The target is glutaredoxin from Ascomycota: MTMLPICLLSTEVKAAIDKAVASAPVVLFMKGTPETPQCGFSRASIQILGLQGVDPKKFTAFNVLEDPELRQGIKEYSDWPTIPQLYVEKEFIGGCDILMSMHQNGELAKLLAEKGVLVTGEPETEK

The starting binder is a nanobody, numbered sequentially along its chain: QVQLQESGGGLVQAGGSLRLSCAASGNIDSLEVMGWYRQAPGKEREFVAAIDDDGDALYADSVKGRFTISRDNAKNTVYLQMNSLKPEDTAVYYCASVVLGYWGQGTQVTVSS

Backbone model:
Amino acid sequence: MTMLPICLLSTEVKAAIDKAVASAPVVLFMKGTPETPQCGFSRASIQILGLQGVDPKKFTAFNVLEDPELRQGIKEYSDWPTIPQLYVEKEFIGGCDILMSMHQNGELAKLLAEKGVLVTGEPETEK
Amino acid sequence: QVQLQESGGGLVQAGGSLRLSCAASGNIDSLEVMGWYRQAPGKEREFVAAIDDDGDALYADSVKGRFTISRDNAKNTVYLQMNSLKPEDTAVYYCASVVLGYWGQGTQVTVSS
């Protein structure tokens, strides 16, 4: 633990992250972009979201490599030490390890369906 | 397609070490993200560790500092070095490529007190 001021989550950085997390129903903080992921875990996370059928109009990604304050701030915001980080309807869901676990056990499909963020076959009780 | 074969499990005393191996066969391509999961009797399968194609690793909090995941792309093999083993680590350990949907048969690790 260092006493670097930038390591503390400022009110301004928190407000910016609140806004980013609210910018779409599904938000991924990642290394790189969905088109050009910069690490394997960010790539796997994008692949999982694609396999699940997340509607691109309901999805936004933020590239933390372009913003050191964001990269450090999002880790403090979520109390999660790694990138990527997935948020759904402003709630932190997890990093790549959580996404992989929820993907393989079907919990991610259920969550995304319940939130109405899938392109087609949106599961509803009336289906 | 890809077949995953775990090996290296066994019985070990608490405080001991084991090294698990996961050999991938079939496709020659580098596996993107490989992981280890474990399942103890009566419990759900849980994440242990994952490694990406660049060698970066993620660990469950319960194993961080004690387990190390690594890979040898030339041998198409992923390893899990398990140190400072505890009875709570007793489980069947599975190697997986979660994005591709491939799982091994599992290898039993039993840690006696």

All structures and binding outcomes here come from prediction rather than measurement.

## Trial 1: V33I

Binder Val33, in CDR1, rests against target Phe41, Ala44 and Met100. With V33I, predicted binding holds about steady. Isoleucine keeps Phe41 and Ala44 but loses Met100, which binder Phe47 and Ala50 pick up, apparently an even trade. The starting design remains the reference.

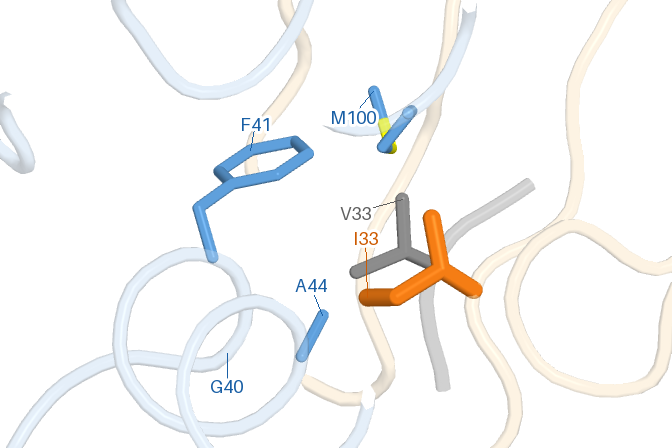
V33I near target Phe41, Ala44 and Met100, with the old side chain gray, the new one orange and target residues blue. Each close-up shows one of several predicted models, with close polar atoms joined by dashes; the discussion ignores those that don't recur across predictions.

## Trial 2: A57T and V99I

Binder Ala57 (CDR2) grazes target Phe41, while Val99 (CDR3) lies against target Ala44 and Gln47. Relative to the reference, A57T with V99I greatly weakens the predicted association. No reliable pose emerges, and this trial cannot separate the replacements.

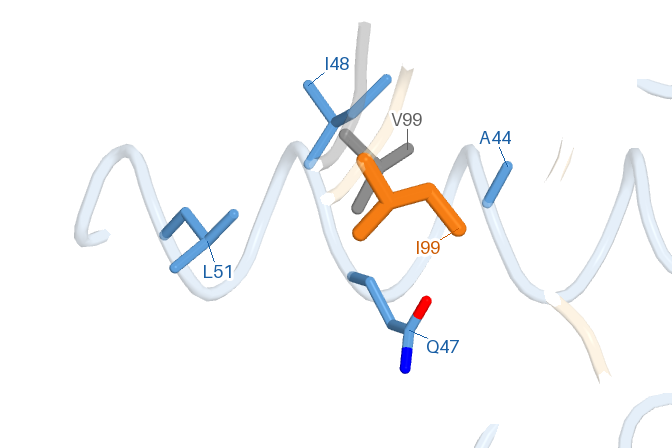
V99I beside target Ala44, Gln47, Ile48 and Leu51.

## Trial 3: V99L

Binder Val99, on the target helix bearing Ala44 and Gln47, now changes alone. With V99L, predicted affinity falls sharply. The binder has no convincing placement. Leucine is also hydrophobic but reaches farther, so the site probably needs a compact shape.

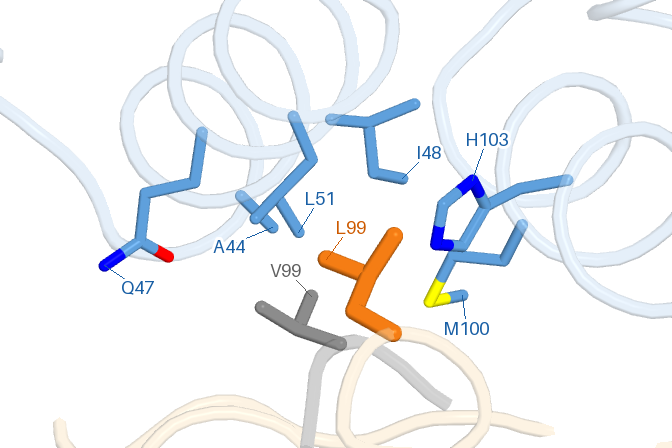
V99L laid onto the earlier design's pose, near target Ala44, Gln47 and Ile48.

## Trial 4: A57T

Binder Ala57 only brushes target Phe41. The A57T variant is predicted to engage the target about as strongly as the reference, which stays. Threonine is equally peripheral, and new hydrogen bonds from binder Val98 and Trp103 to target Gln104 bring no clear benefit. This points to V99I as the likelier problem in trial 2.

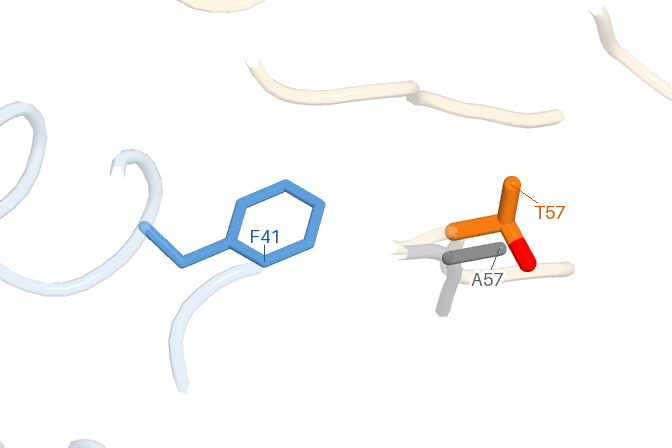
A57T beside target Phe41.

## Trial 5: L58G

Binder Leu58, in CDR2, sits against target Phe41 and Asp97. The L58G change greatly decreases predicted affinity. No dependable pose remains. Glycine likely uncovers the aromatic ring and may also loosen the binder's backbone.

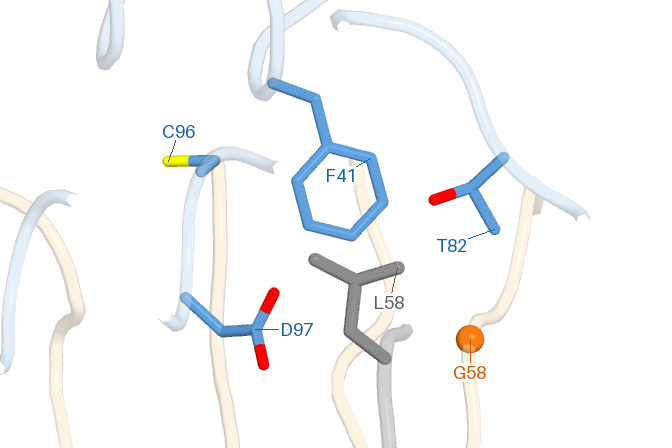
L58G near target Phe41, Thr82, Cys96 and Asp97.

## Trial 6: I51Y and L58F

I51Y replaces a CDR2 residue that skims target Phe41, and L58F replaces the leucine against target Phe41 and Asp97. What follows for predicted binding is severe impairment. The complex cannot be modelled with confidence. Either ring might crowd the interface or distort CDR2.

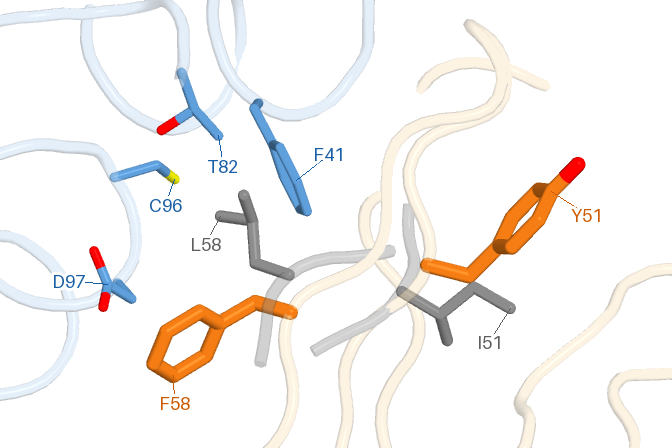
L58F and I51Y near target Phe41, Thr82 and Asp97.

## Trial 7: D53E and D56G

In CDR2, binder Asp53 forms a salt bridge with target Arg43, and Asp56 grazes target Phe41. With D53E and D56G, predicted binding improves, and this becomes the reference. Glu53 keeps the bridge and Gly56 stays marginal, so the contacts do not explain the gain. Longer reach at 53 or an easier turn at 56 could contribute.

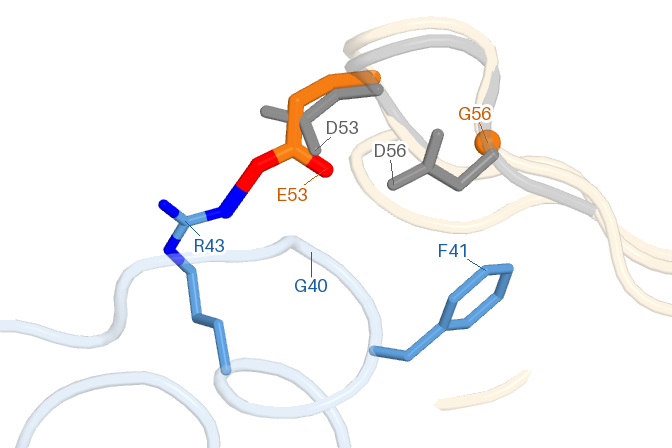
D53E and D56G near target Gly40, Phe41 and Arg43.

## Trial 8: G101L

Binder Gly101, in CDR3, scarcely meets target Gln104. Relative to the reference, G101L leaves the predicted association essentially unaltered and is not kept. Leucine reaches target His103 and Gln104, but binder Asp52 loses its hydrogen bond to the target Gly40 backbone. The gains and loss may cancel.

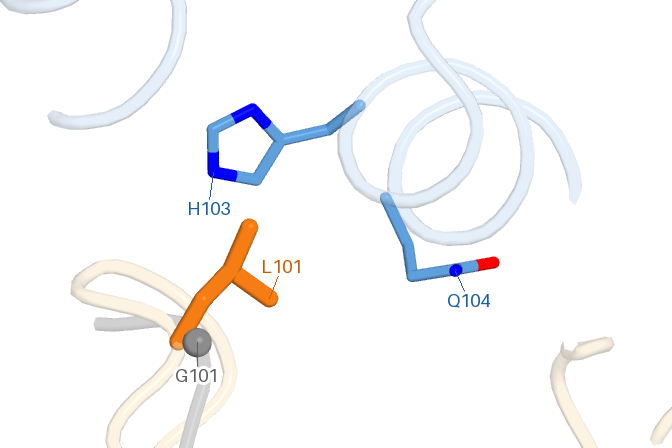
G101L beside target His103 and Gln104.

## Trial 9: I51F and V98I

Binder Ile51 brushes target Phe41, while Val98 (CDR3) touches target Met100 and hydrogen-bonds through its backbone to target Gln104. With I51F and V98I, predicted affinity falls steeply. Ile98 keeps both interactions and Phe51 makes no lasting contact, which explains little. A ring at 51 may disturb CDR2 from within, though neither replacement is isolated.

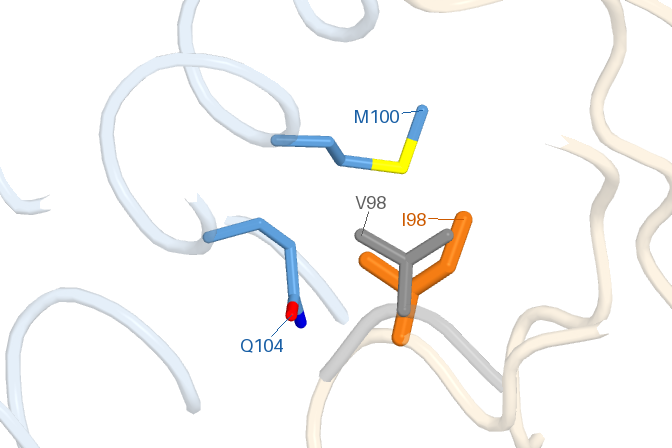
V98I beside target Met100 and Gln104.

## Trial 10: G56D and L58F

Binder Gly56 skims target Phe41, and Leu58 now nestles among target Phe41, Thr82 and Asp97. The G56D and L58F variant is predicted to engage the target far less strongly than the reference. No credible pose appears. Asp56 was compatible with the starting pose, so suspicion falls mainly on the ring at 58.

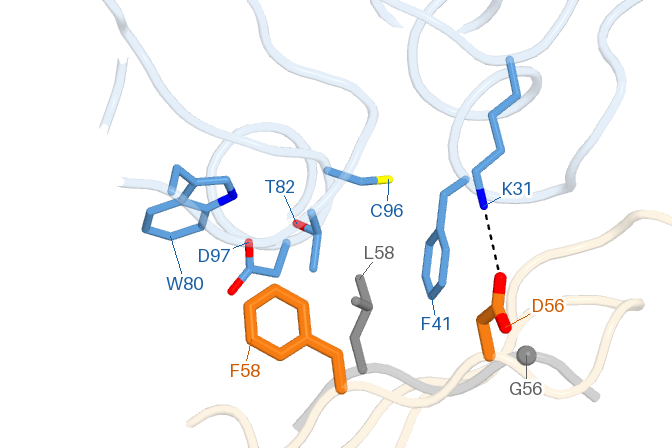
L58F and G56D near target Phe41, Thr82 and Asp97.

## Trial 11: E53N and V98H

Binder Glu53 pairs with target Arg43, and Val98 contacts target Met100 and Gln104. Together, E53N and V98H greatly decrease predicted affinity. The binder finds no settled position. Losing the charge that complements arginine could be responsible, as could putting a polar ring against methionine.

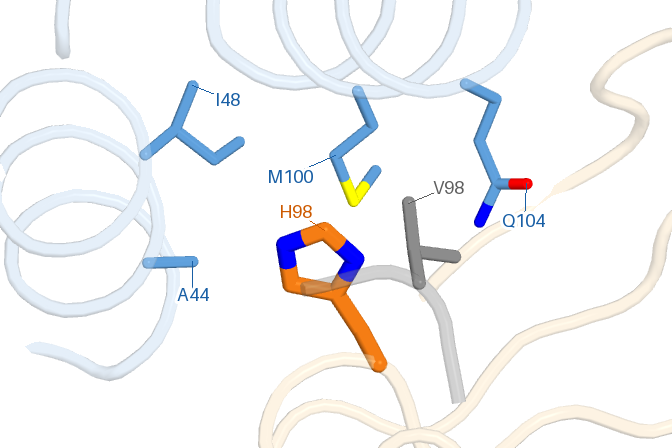
V98H near target Ala44, Ile48, Met100 and Gln104.

## Trial 12: D52E and G101D

D52E replaces a CDR2 residue that touches target Gly40 and Phe41 and hydrogen-bonds to the Gly40 backbone. G101D replaces the glycine grazing target Gln104. What follows for predicted binding is enhancement, giving a new reference.

Glu52 hydrogen-bonds to the backbone of both Gly40 and Phe41, and binder Glu32 gains a salt bridge to target Arg43. Asp101 has no steady contact. A longer acid plausibly reaches the backbone NH groups at the start of this helix better, but the credit stays with the pair.

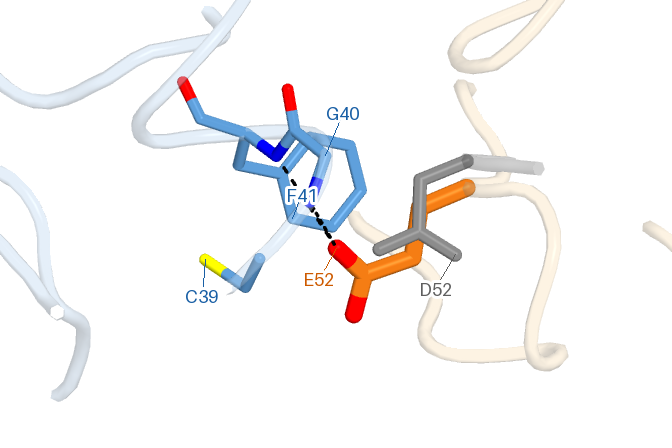
D52E beside target Cys39, Gly40 and Phe41.

## Trial 13: E52N and V99I

Binder Glu52 holds the backbone of target Gly40 and Phe41, while Val99 touches target Ala44, Gln47 and Ile48. With E52N and V99I, predicted binding weakens greatly. Asn52 stays in contact but loses the hydrogen bonds, and binder Glu32 loses its bridge to target Arg43. Ile99 gives up Ile48 while gaining a backbone hydrogen bond to target His103. Both the missing charge and the extra bulk are plausible causes.

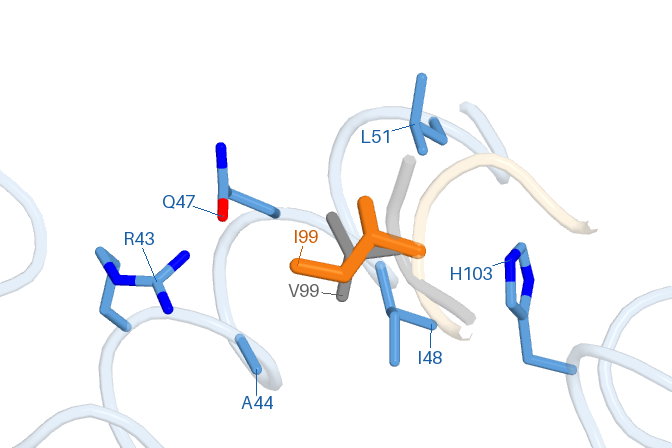
V99I near target Ala44, Gln47, Ile48 and His103.

## Trial 14: S30D and L58Y

Binder Ser30, in CDR1, has no regular target partner, whereas Leu58 meets target Phe41, Thr82 and Asp97. Relative to the reference, S30D with L58Y greatly weakens the predicted association. There is no trustworthy pose. Another ring at 58 is the natural suspect, although S30D could contribute.

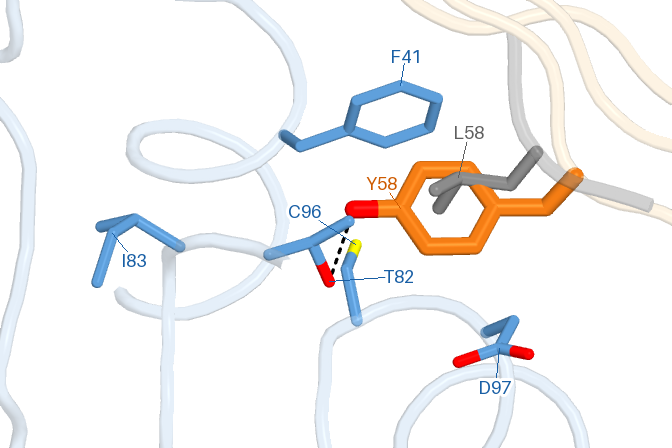
L58Y near target Phe41, Thr82, Cys96 and Asp97.

## Trial 15: I51V and L58A

Binder Ile51 lies at the edge of target Phe41, and Leu58 spans target Phe41, Thr82 and Asp97. With I51V and L58A, predicted affinity falls. Val51 remains marginal, and Ala58 keeps Phe41 and Asp97 but loses Thr82. Alanine probably underfills the site, and new CDR1 contacts with target Cys39 and Arg43 do not make up for the pair's cost.

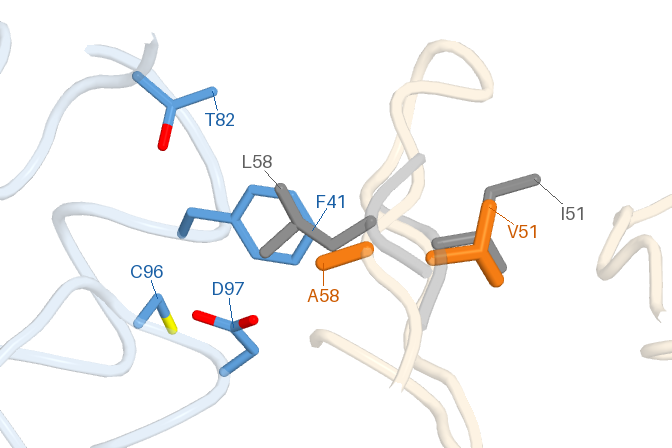
L58A and I51V near target Phe41, Thr82 and Asp97.

## Trial 16: L58Y

Binder Leu58, between target Phe41, Thr82 and Asp97, is replaced alone. The L58Y variant is predicted to engage the target far less strongly than the reference. Again no reliable pose emerges, so tyrosine suffices for a loss like that in trial 14. The site appears to fit leucine, with rings too bulky and glycine or alanine too small.

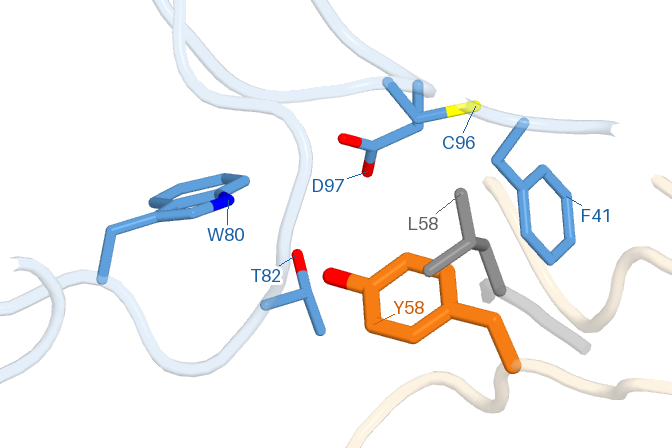
L58Y near target Phe41, Trp80, Thr82 and Asp97.

## Trial 17: L31F

Binder Leu31, in CDR1, makes no consistent target contact. The L31F change increases predicted affinity and becomes the reference. Phenylalanine lies across target Gln38, Cys39, Gly40 and Arg43, where a loop runs into the helix. Binder Asp29 gains a salt bridge to Arg43, and Glu53 now touches Cys39 and hydrogen-bonds to the Gly40 backbone. The flat ring likely covers surface that leucine left unused and helps seat its neighbors.

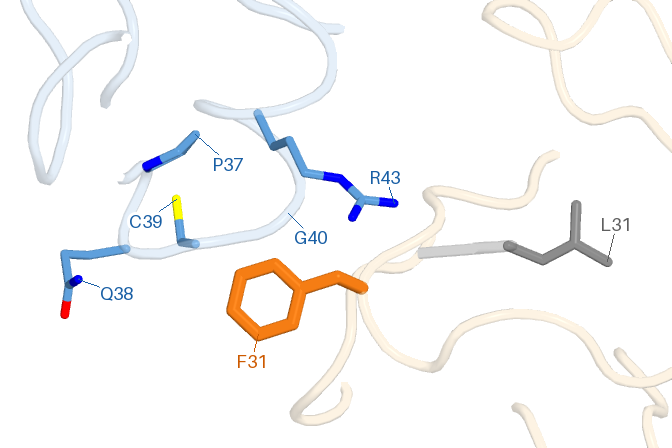
L31F near target Gln38, Cys39, Gly40 and Arg43, with the old binder laid onto the new pose.

## Trial 18: A57I

A57I replaces the binder alanine that just brushes target Phe41. What follows for predicted binding is impairment. Isoleucine adds no real contact, while binder Phe31 loses target Gln38 and Cys39, and binder Asp29 loses target Arg43. Since the smaller threonine was tolerated earlier, the extra bulk may shift the pose.

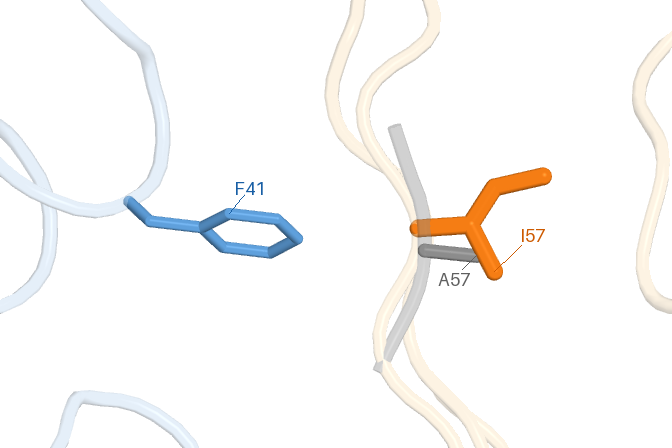
A57I beside target Phe41.

## What the predictions favor

The best design comes from trial 17 and carries L31F, D52E, D53E, D56G and G101D. It has a confidently modelled interface and is predicted to bind far better than the start: QVQLQESGGGLVQAGGSLRLSCAASGNIDSFEVMGWYRQAPGKEREFVAAIEEDGGALYADSVKGRFTISRDNAKNTVYLQMNSLKPEDTAVYYCASVVLDYWGQGTQVTVSS

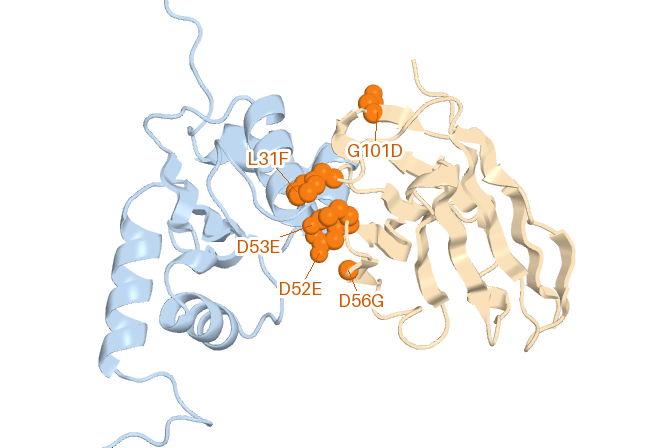
The final complex, with the target pale blue, the binder pale orange and side chains that differ from the start as orange spheres.

The predictions favor close hydrophobic packing on the target's helices. Binder Val33 and Leu58 cover target Phe41, Val33 and Val98 meet target Met100, and Val99 fits against target Ala44, Gln47 and Ile48. The framework adds Phe47 against target Asp97 and Trp103 against target Gln104.

Around target residues 38 to 43, they favor an aromatic ring at binder position 31 with acids nearby. Binder Glu52 and Glu53 hydrogen-bond to the target backbone, while Asp29 and Glu32 pair with target Arg43.

They argue against moving away from leucine at binder position 58, enlarging Val99, or putting isoleucine at 57. Rings at 51, larger residues at 98 and neutral amides at 52 or 53 also look unfavorable, though these were only tried alongside other replacements.